# Reviewing a minibinder against bacterial phosphoglycolate phosphatase

The starting design is a helical minibinder of 94 residues that rests on a bacterial phosphoglycolate phosphatase mainly through its third helix. All structures and outcomes described here are model predictions, not experimental results.

Target sequence: MSRKKFLLFDNDGVLVETENWYYEANVKALAEIDIELTFDVYMEIMARGGTAWEVARAQNISEEIITKKREQRDVYYREFIRTEHIEIYGVVETLEELKKEYSMGIITTARRVDFDLIHNDRDIIKFMDFSLCVEEYPRSKPHPDPYLAGMKKFNASKDECLVIEDSQRGLSSAVNAEIECAIVENEFTKTHDFSKATYNIKKFSDLPELLRIVS

Starting binder: GLSPESQELFDSTMERLAKHLPKNPEIAALFAKYLKSVAESGGASPEQVLKFMKALLSLAQDAVEAQFRRGEPDPAMERLVRSIKRFLKDMEAQ

In silico complex, binder last:
């Protein structure tokens, strides 16, 4: 008898890839003030929990200009999310397969307005019983609150649930909730500490095979 | 000086700011620089206040962005950003 019945998905880096477009939005906004932002520099900044504006400050760009460019960066990012391909290969087909046996939900740190923009014209939400955005739980990841809320939406026990994540912060949230977690590889989180993960998979489409084995 | 309405918005914003100073060294340094400038000039001119509040907005927005990217949004910092924006909008309407 299968013990897993409910799948709790992170959104960014698992179901869709948005970090590349956030990087490109920063690149575009900084280029307008003649500042280069390379991928390596961006990744170092993100790993430290900083922002791309550190590069502008290092070149003595005024805070007033930074404020305007931050607003413009957000416009570029939303435009990219609306117009560019953000789906991860094989995700939709895999969700079609999983829906036959599992109930599924999304647990994201995104704000509802951004989440809706991400999914407006895409085929992912139709497989989900619910989505919980950052406004819908008290404390964000790495606190257990988001995944405990997801478990409650399903009226499930922890041993009936599997979390699917791509980040150390998301893993910590699942661990703190005492729910088993599968980490799917993602380029933007490859340096994170996944030593506490229950399972590791290379791609989302590996999930059905994993579930056959661990059930 | 500031109009009574602008002064009330400024005072409200400073009350919100106070709780962020211990955890935000860059914001604390900006505030200290502002206070020194005001002391040296014998009072706060509208120009000094605007310069300070615009810089404060940028640093507060940077904090909101960094907190969001780390997965730890802080609603209090977001409220500080909104309070600063209300002050700046009020000053522009004069």
């Amino acid at each position: 008898m299968s013990r897993k019945k409910f799948l709790l998905f992170d959104n960014d880096g698992v179901l869709v890839e948005t970090e590349n477009w956030y990087y490109e939005a920063n690149v575009k906004a900084l280029a307008e003030i003649d500042i280069e932002l390379t991928f390596d520099v961006y990744m170092e900044i993100m790993a430290r929990g900083g922002t791309a504006w550190e590069v502008a400050r290092a070149q003595n760009i005024s805070e007033e200009i930074i404020t305007k460019k931050r607003e413009q960066r957000d416009v570029y990012y939303r435009e990219f999310i609306r117009t560019e391909h953000i789906e991860i290969y094989g995700v939709v087909e895999t969700l079609e397969e999983l829906k036959k046996e599992y109930s599924m939900g999304i647990i994201t740190t995104a704000r509802r307005v951004d989440f809706d923009l991400i999914h407006n014209d895409r085929d992912i939400i139709k497989f989900m019983d619910f989505s919980l955005c950052v406004e819908e739980y008290p404390r964000s990841k790495p606190h257990p609150d988001p995944y405990l809320a997801g478990m409650k939406k399903f009226n499930a026990s922890k041993d009936e649930c599997l979390v699917i994540e791509d980040s150390q912060r998301g893993l910590s949230s699942a661990v703190n909730a005492e729910i088993e977690c599968a980490i799917v590889e993602n380029e933007f989180t490859k340096t994170h500490d996944f030593s506490k993960a229950t399972y590791n998979i290379k791609k989302f489409s590996d999930l059905p095979e994993l579930l056959r084995i661990v059930s | 000086g500031l109009s009574p309405e602008s002064q009330e918005l400024f005072d409200s914003t400073m009350e919100r700011l106070a709780k962020h100073l211990p955890k935000n060294p860059e914001i604390a340094a900006l505030f200290a620089k502002y206070l020194k400038s005001v002391a040296e000039s014998g009072g706060a001119s509208p120009e000094q206040v605007l310069k300070f509040m615009k810089a404060l907005l940028s640093l507060a927005q940077d904090a909101v962005e960094a907190q969001f990217r780390r997965g730890e949004p802080d609603p209090a910092m977001e409220r500080l950003v909104r309070s600063i924006k209300r002050f700046l909008k009020d000053m522009e309407a004069q």

Along helix 3, binder K54 forms a salt bridge with target E64, and binder S58 hydrogen-bonds to target E63. Binder D62 and E65 face the target's basic R57, R70 and R73. Farther along, binder F68 lies against target A110 and R111, and binder R69 pairs with target E19. The following loop touches target S140, and E78 on helix 4 pairs with target R111.

Mutations always refer to the binder. Each design is compared with the parent sequence, the best one up to that point.

## 1. K54I and E65Q

With K54I and E65Q, the design is predicted to bind far worse. In the parent, K54 pairs with target E64, while E65 forms salt bridges with target R70 and R73 and hydrogen bonds with Y22 and W53. Both mutations remove a complementary charge, and the model finds no reliable placement for the binder. Their separate effects cannot be told apart.

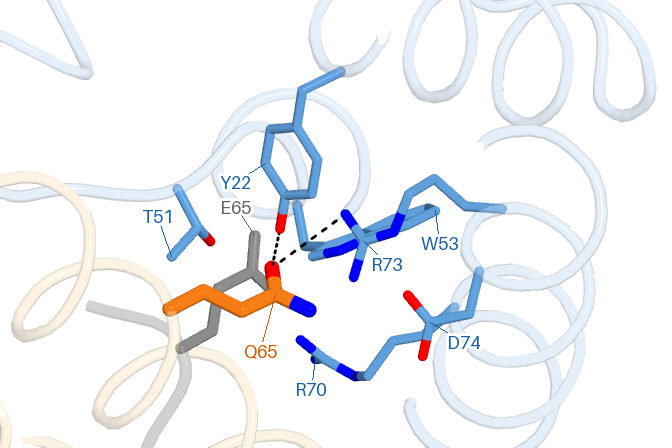
E65Q beside target Y22, W53, R70 and R73, with the old side chain in gray, the new one in orange and target residues in blue. These views use one predicted model apiece and draw its polar contacts as dashes; the text counts only contacts that most of the models share.

## 2. E65D and E78K

The pair E65D and E78K is inferior by the score. Aspartate keeps the charge at 65 but is a carbon shorter, so it may not reach glutamate's partners. Lysine at 78 brings a positive charge to a position that paired with target R111. Either could contribute, and the binding mode is too uncertain to decide.

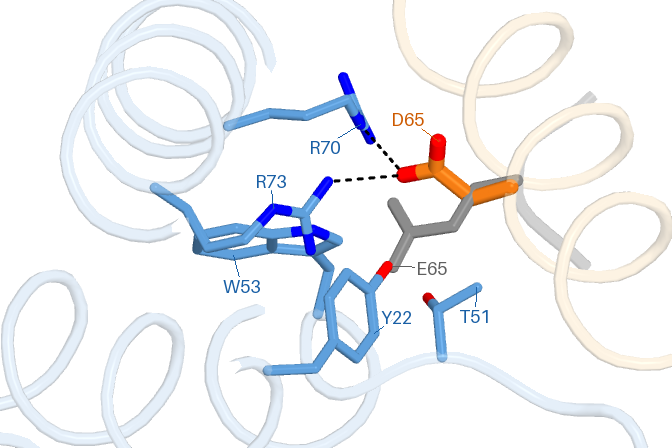
E65D with target Y22, T51, W53, R70 and R73.

## 3. S58H

S58H is predicted to be strongly deleterious. The parent's serine sits against target E63, hydrogen-bonding to both its side chain and its backbone. A histidine ring probably needs more room than this close approach allows, though the model offers no dependable complex to confirm it.

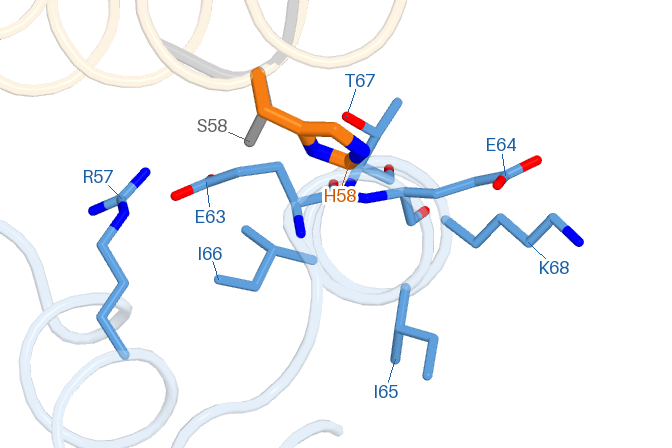
S58H laid onto the parent's pose, near target R57, E63, I66 and T67.

## 4. E78H

E78H makes the design much less likely to bind, by the model. Histidine cannot supply the negative charge that pairs this helix 4 position with target R111. The binder no longer settles into a clear position, so it is uncertain whether that salt bridge accounts for the decline.

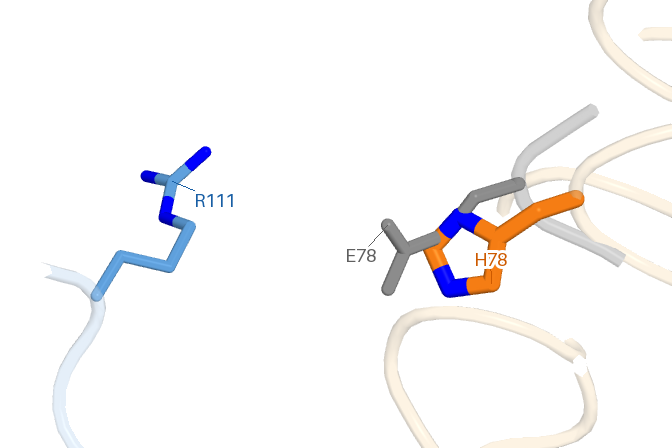
E78H with target R111.

## 5. S58Y

The modelled interface deteriorates sharply with S58Y, and no trustworthy arrangement emerges. Tyrosine has a hydroxyl like serine, but carries it at the far end of a large ring, poorly placed to repeat the bonds to target E63. Together with histidine, it suggests that position 58 has little room.

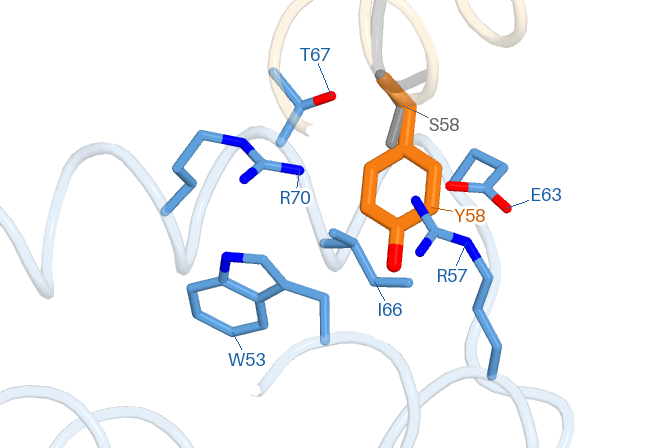
S58Y laid onto the parent's pose, near target W53, R57, E63 and R70.

## 6. R70P

R70P is predicted to be about neutral. The binder's arginine hydrogen-bonds to the backbone of target G49, whereas proline lies against target Y22, D74 and Y77 in a shifted pose. Binder S58 trades its bond to the target E63 backbone for one to target R57, and binder G71 gains a backbone bond to target R111. Binder E72 also nears the like-charged target D12. These gains and losses seem to cancel, and the parent stays.

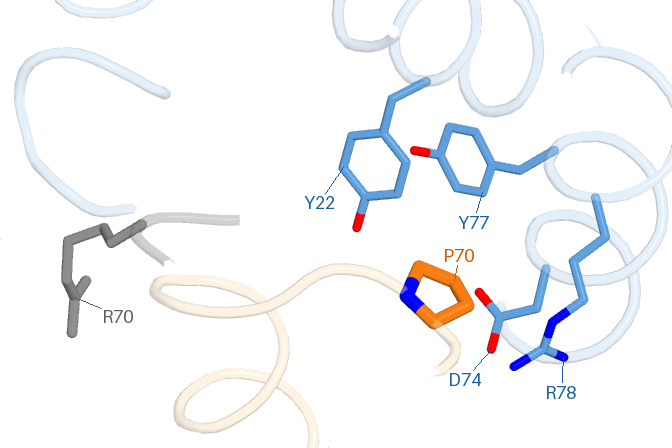
R70P with the old binder laid onto the new pose, near target Y22, D74 and Y77.

## 7. R69Y

The score is essentially unchanged by R69Y. Tyrosine gives up the salt bridge to target E19 but stays against Y22, adds contact with M46 and hydrogen-bonds through its backbone to R169. Aromatic packing apparently makes up for the lost charge pair. The mutation is not carried forward.

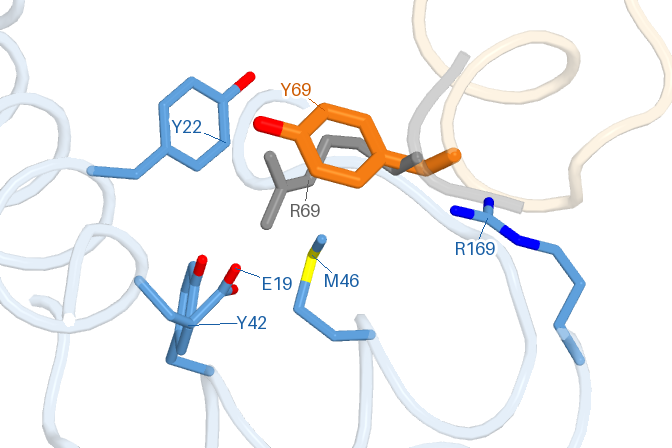
R69Y with target E19, Y22, M46 and R169.

## 8. E65D and E78T

Combining E65D with E78T gives a design predicted to bind much worse, with no well-defined complex. The acid facing target R70 and R73 is again shortened, and threonine removes the charge facing target R111. Since a mutation at 78 alone is already costly in design 4, the decline cannot be assigned to E65D.

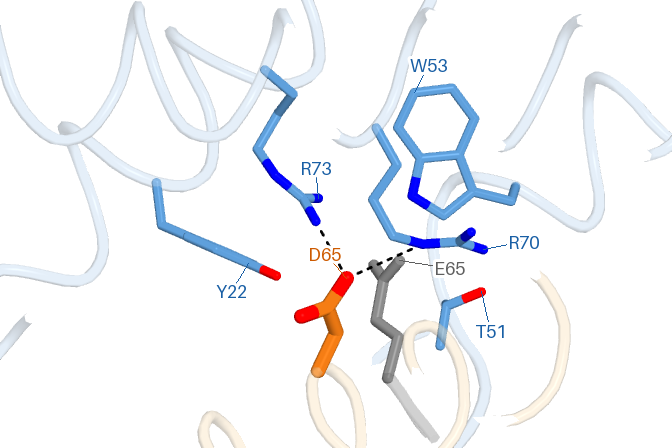
E65D with target Y22, T51, W53, R70 and R73.

## 9. L59R and Q61L

With L59R and Q61L, the modelled interface improves. Leucine 59 only grazes target R57 and E63; arginine forms a salt bridge with E63 and lies along R57, despite their like charges. Leucine at 61 keeps glutamine's contact with target R70 and may suit the nonpolar stem of that side chain. The new salt bridge is a plausible contributor, but neither mutation is tested alone. Both enter the parent sequence.

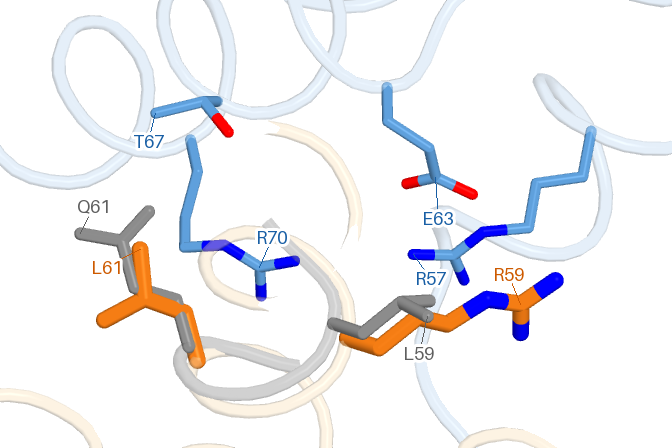
L59R and Q61L with target R57, E63, T67 and R70.

## 10. R70E

R70E is far inferior by the score. In the current parent, binder R70 lies against target G49 and the like-charged R169, so an acid might seem a natural fit. Instead the pose shifts and glutamate sits against target M46 and G49, with no salt bridge. Binder F68 leaves target R111 and gains a backbone bond to R169. Proline also moves the pose, without a penalty, so these contacts do not fully explain the loss.

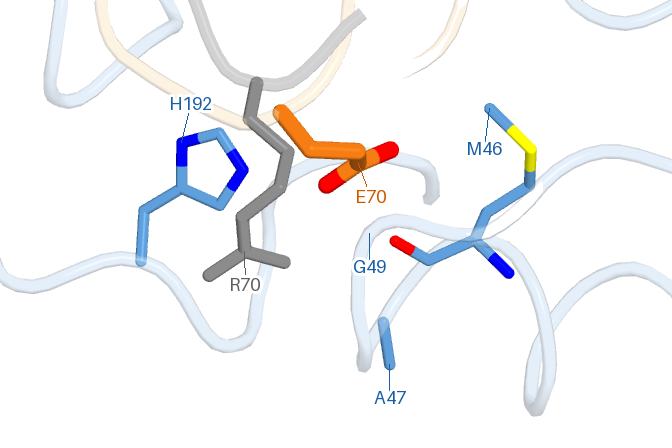
R70E with the old binder laid onto the new pose, near target M46, A47, G49 and H192.

## 11. L57S

The model rates L57S as much less likely to bind. The parent's leucine only brushes target T67, and serine makes no consistent contact. The salt bridge between binder K54 and target E64 also disappears. Leucine may be supporting this stretch of helix 3, a job poorly suited to a small polar residue.

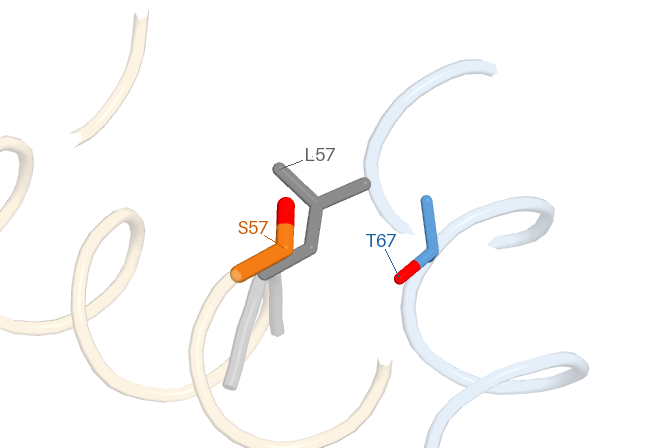
L57S with target T67.

## 12. D62W

D62W is predicted to bind far worse. Aspartate forms salt bridges with target R57 and R70 and a hydrogen bond with T51. Tryptophan removes the charge and adds considerable bulk, and the model cannot place the binder with confidence. The site appears to suit a compact acid.

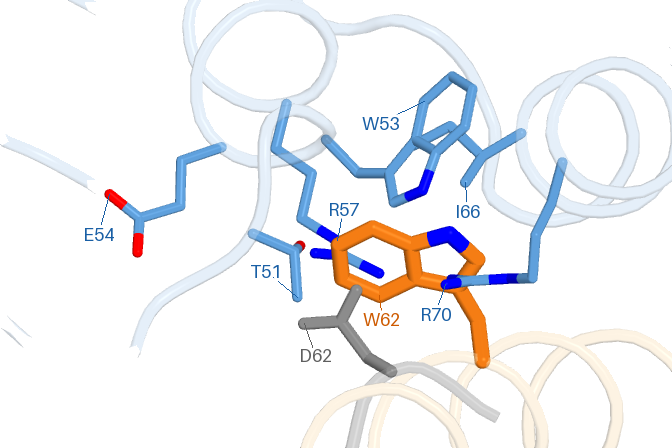
D62W laid onto the parent's pose, near target T51, W53, R57 and R70.

## 13. L57A

L57A is predicted to be deleterious, though less so than L57S. The light touch on target T67 goes, but no other contact is lost. Alanine favors helices more than serine does, which may explain the milder result. Both substitutions suggest that leucine's nonpolar bulk matters beyond its slight contact with the target.

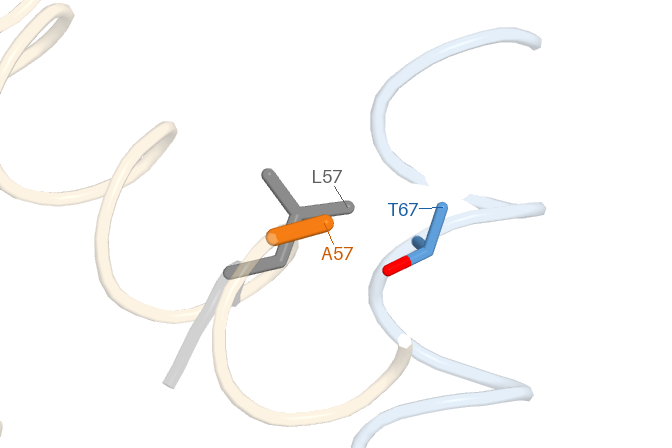
L57A with target T67.

## 14. K54I and R70Q

Under K54I and R70Q, the modelled interface deteriorates severely and the binding mode becomes uncertain. Isoleucine cannot pair with target E64, and glutamine replaces the arginine lying against target G49 and R169. K54I appears in both this design and design 1, which casts suspicion on it without isolating it.

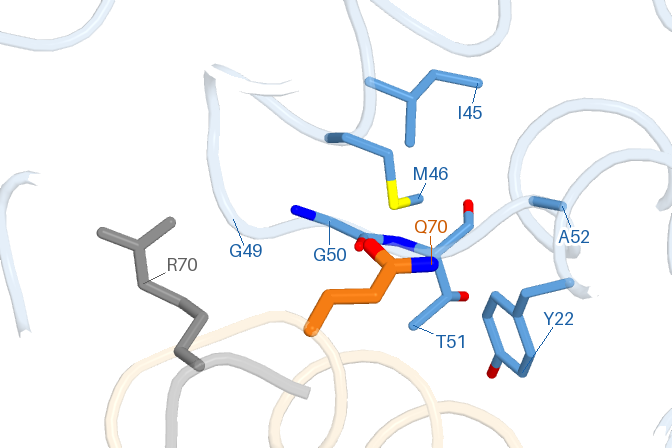
R70Q laid onto the parent's pose, near target Y22, M46, G49 and G50.

## 15. A66V

A66V is predicted to bind better. Alanine scarcely reaches target G49 and T51, while valine rests on G50. Glycines leave the backbone of this target loop exposed, and a slightly larger nonpolar group probably fits it more snugly. Binder R69 also rearranges, giving up target E19 for contact with M46 and a hydrogen bond to the G50 backbone. A66V joins the parent sequence.

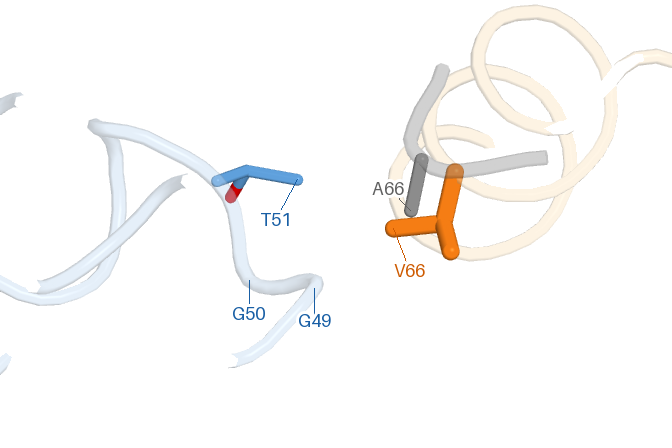
A66V with target G49, G50 and T51.

## 16. F68Q

F68Q is superior by the score and is carried forward. Phenylalanine lies against target R111, whereas glutamine hardly touches it, and the salt bridge from binder E78 to R111 is lost too. The contacts do not explain the gain, although a polar side chain may be more comfortable at this charged edge. The result also suggests that the earlier losses involving position 78 reflect more than a missing salt bridge.

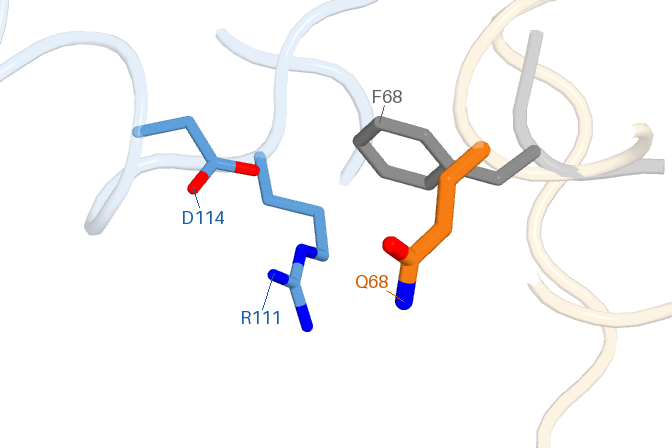
F68Q with target R111 and D114.

## 17. D90F

D90F leaves predicted binding about where it was. Neither aspartate nor phenylalanine at this helix 4 position makes a lasting contact with the target, which fits the lack of effect. The parent sequence is retained.

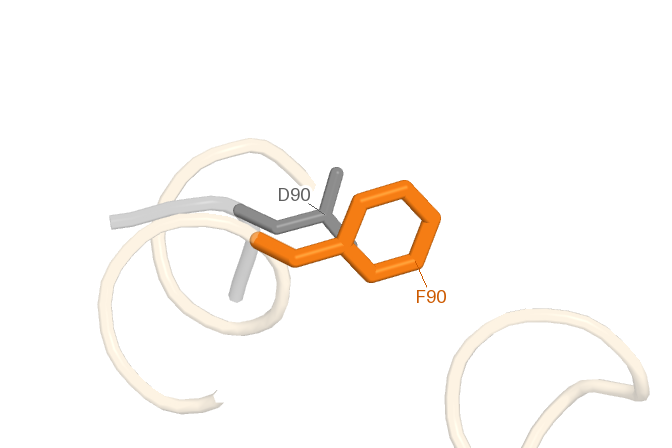
D90F, with no target residue close enough to be drawn.

## The resulting design

Design 16 is the best overall, carrying L59R, Q61L, A66V and F68Q. It is predicted to bind far better than the starting design, and its interface is modelled with confidence.

Final binder: GLSPESQELFDSTMERLAKHLPKNPEIAALFAKYLKSVAESGGASPEQVLKFMKALLSRALDAVEVQQRRGEPDPAMERLVRSIKRFLKDMEAQ

In this complex, binder V66 rests on target G49, and binder R69 again pairs with target E19. In the binder's loop, G71 hydrogen-bonds to target S140, E72 pairs with target R169, and P73 lies on target V134.

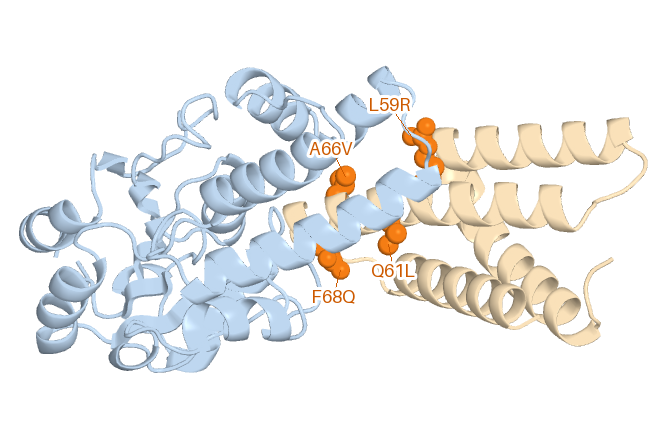
The whole final complex, with the target in pale blue, the binder in pale orange and side chains that differ from the start as orange spheres.

## What this target wants

The predictions favor a helix whose charges complement the target's. Binder D62 and E65 form its acidic center, facing target R57, R70 and R73, with E65 also bonding to Y22 and W53. Binder K54 and R59 supply positive charge for target E64 and E63. The evidence for D62 comes from a single drastic substitution, while K54, R59 and E65 are only ever changed alongside another position.

Around these charges, the model prefers a small hydrogen-bonding residue at binder position 58, leucine at 57, and valine at 66 against the target's glycine loop. Leucine at 61 suits target R70, though it shares its credit with R59. Glutamine is favored over phenylalanine at 68. Position 69 accepts arginine or tyrosine against target Y22, and 90 appears indifferent.

The predictions argue against large rings at 58 or 62, small residues at 57, and glutamate at binder position 70. They also favor keeping K54, E65 and E78, since every design that changes them fares worse, even though E78 has no target partner in the final complex.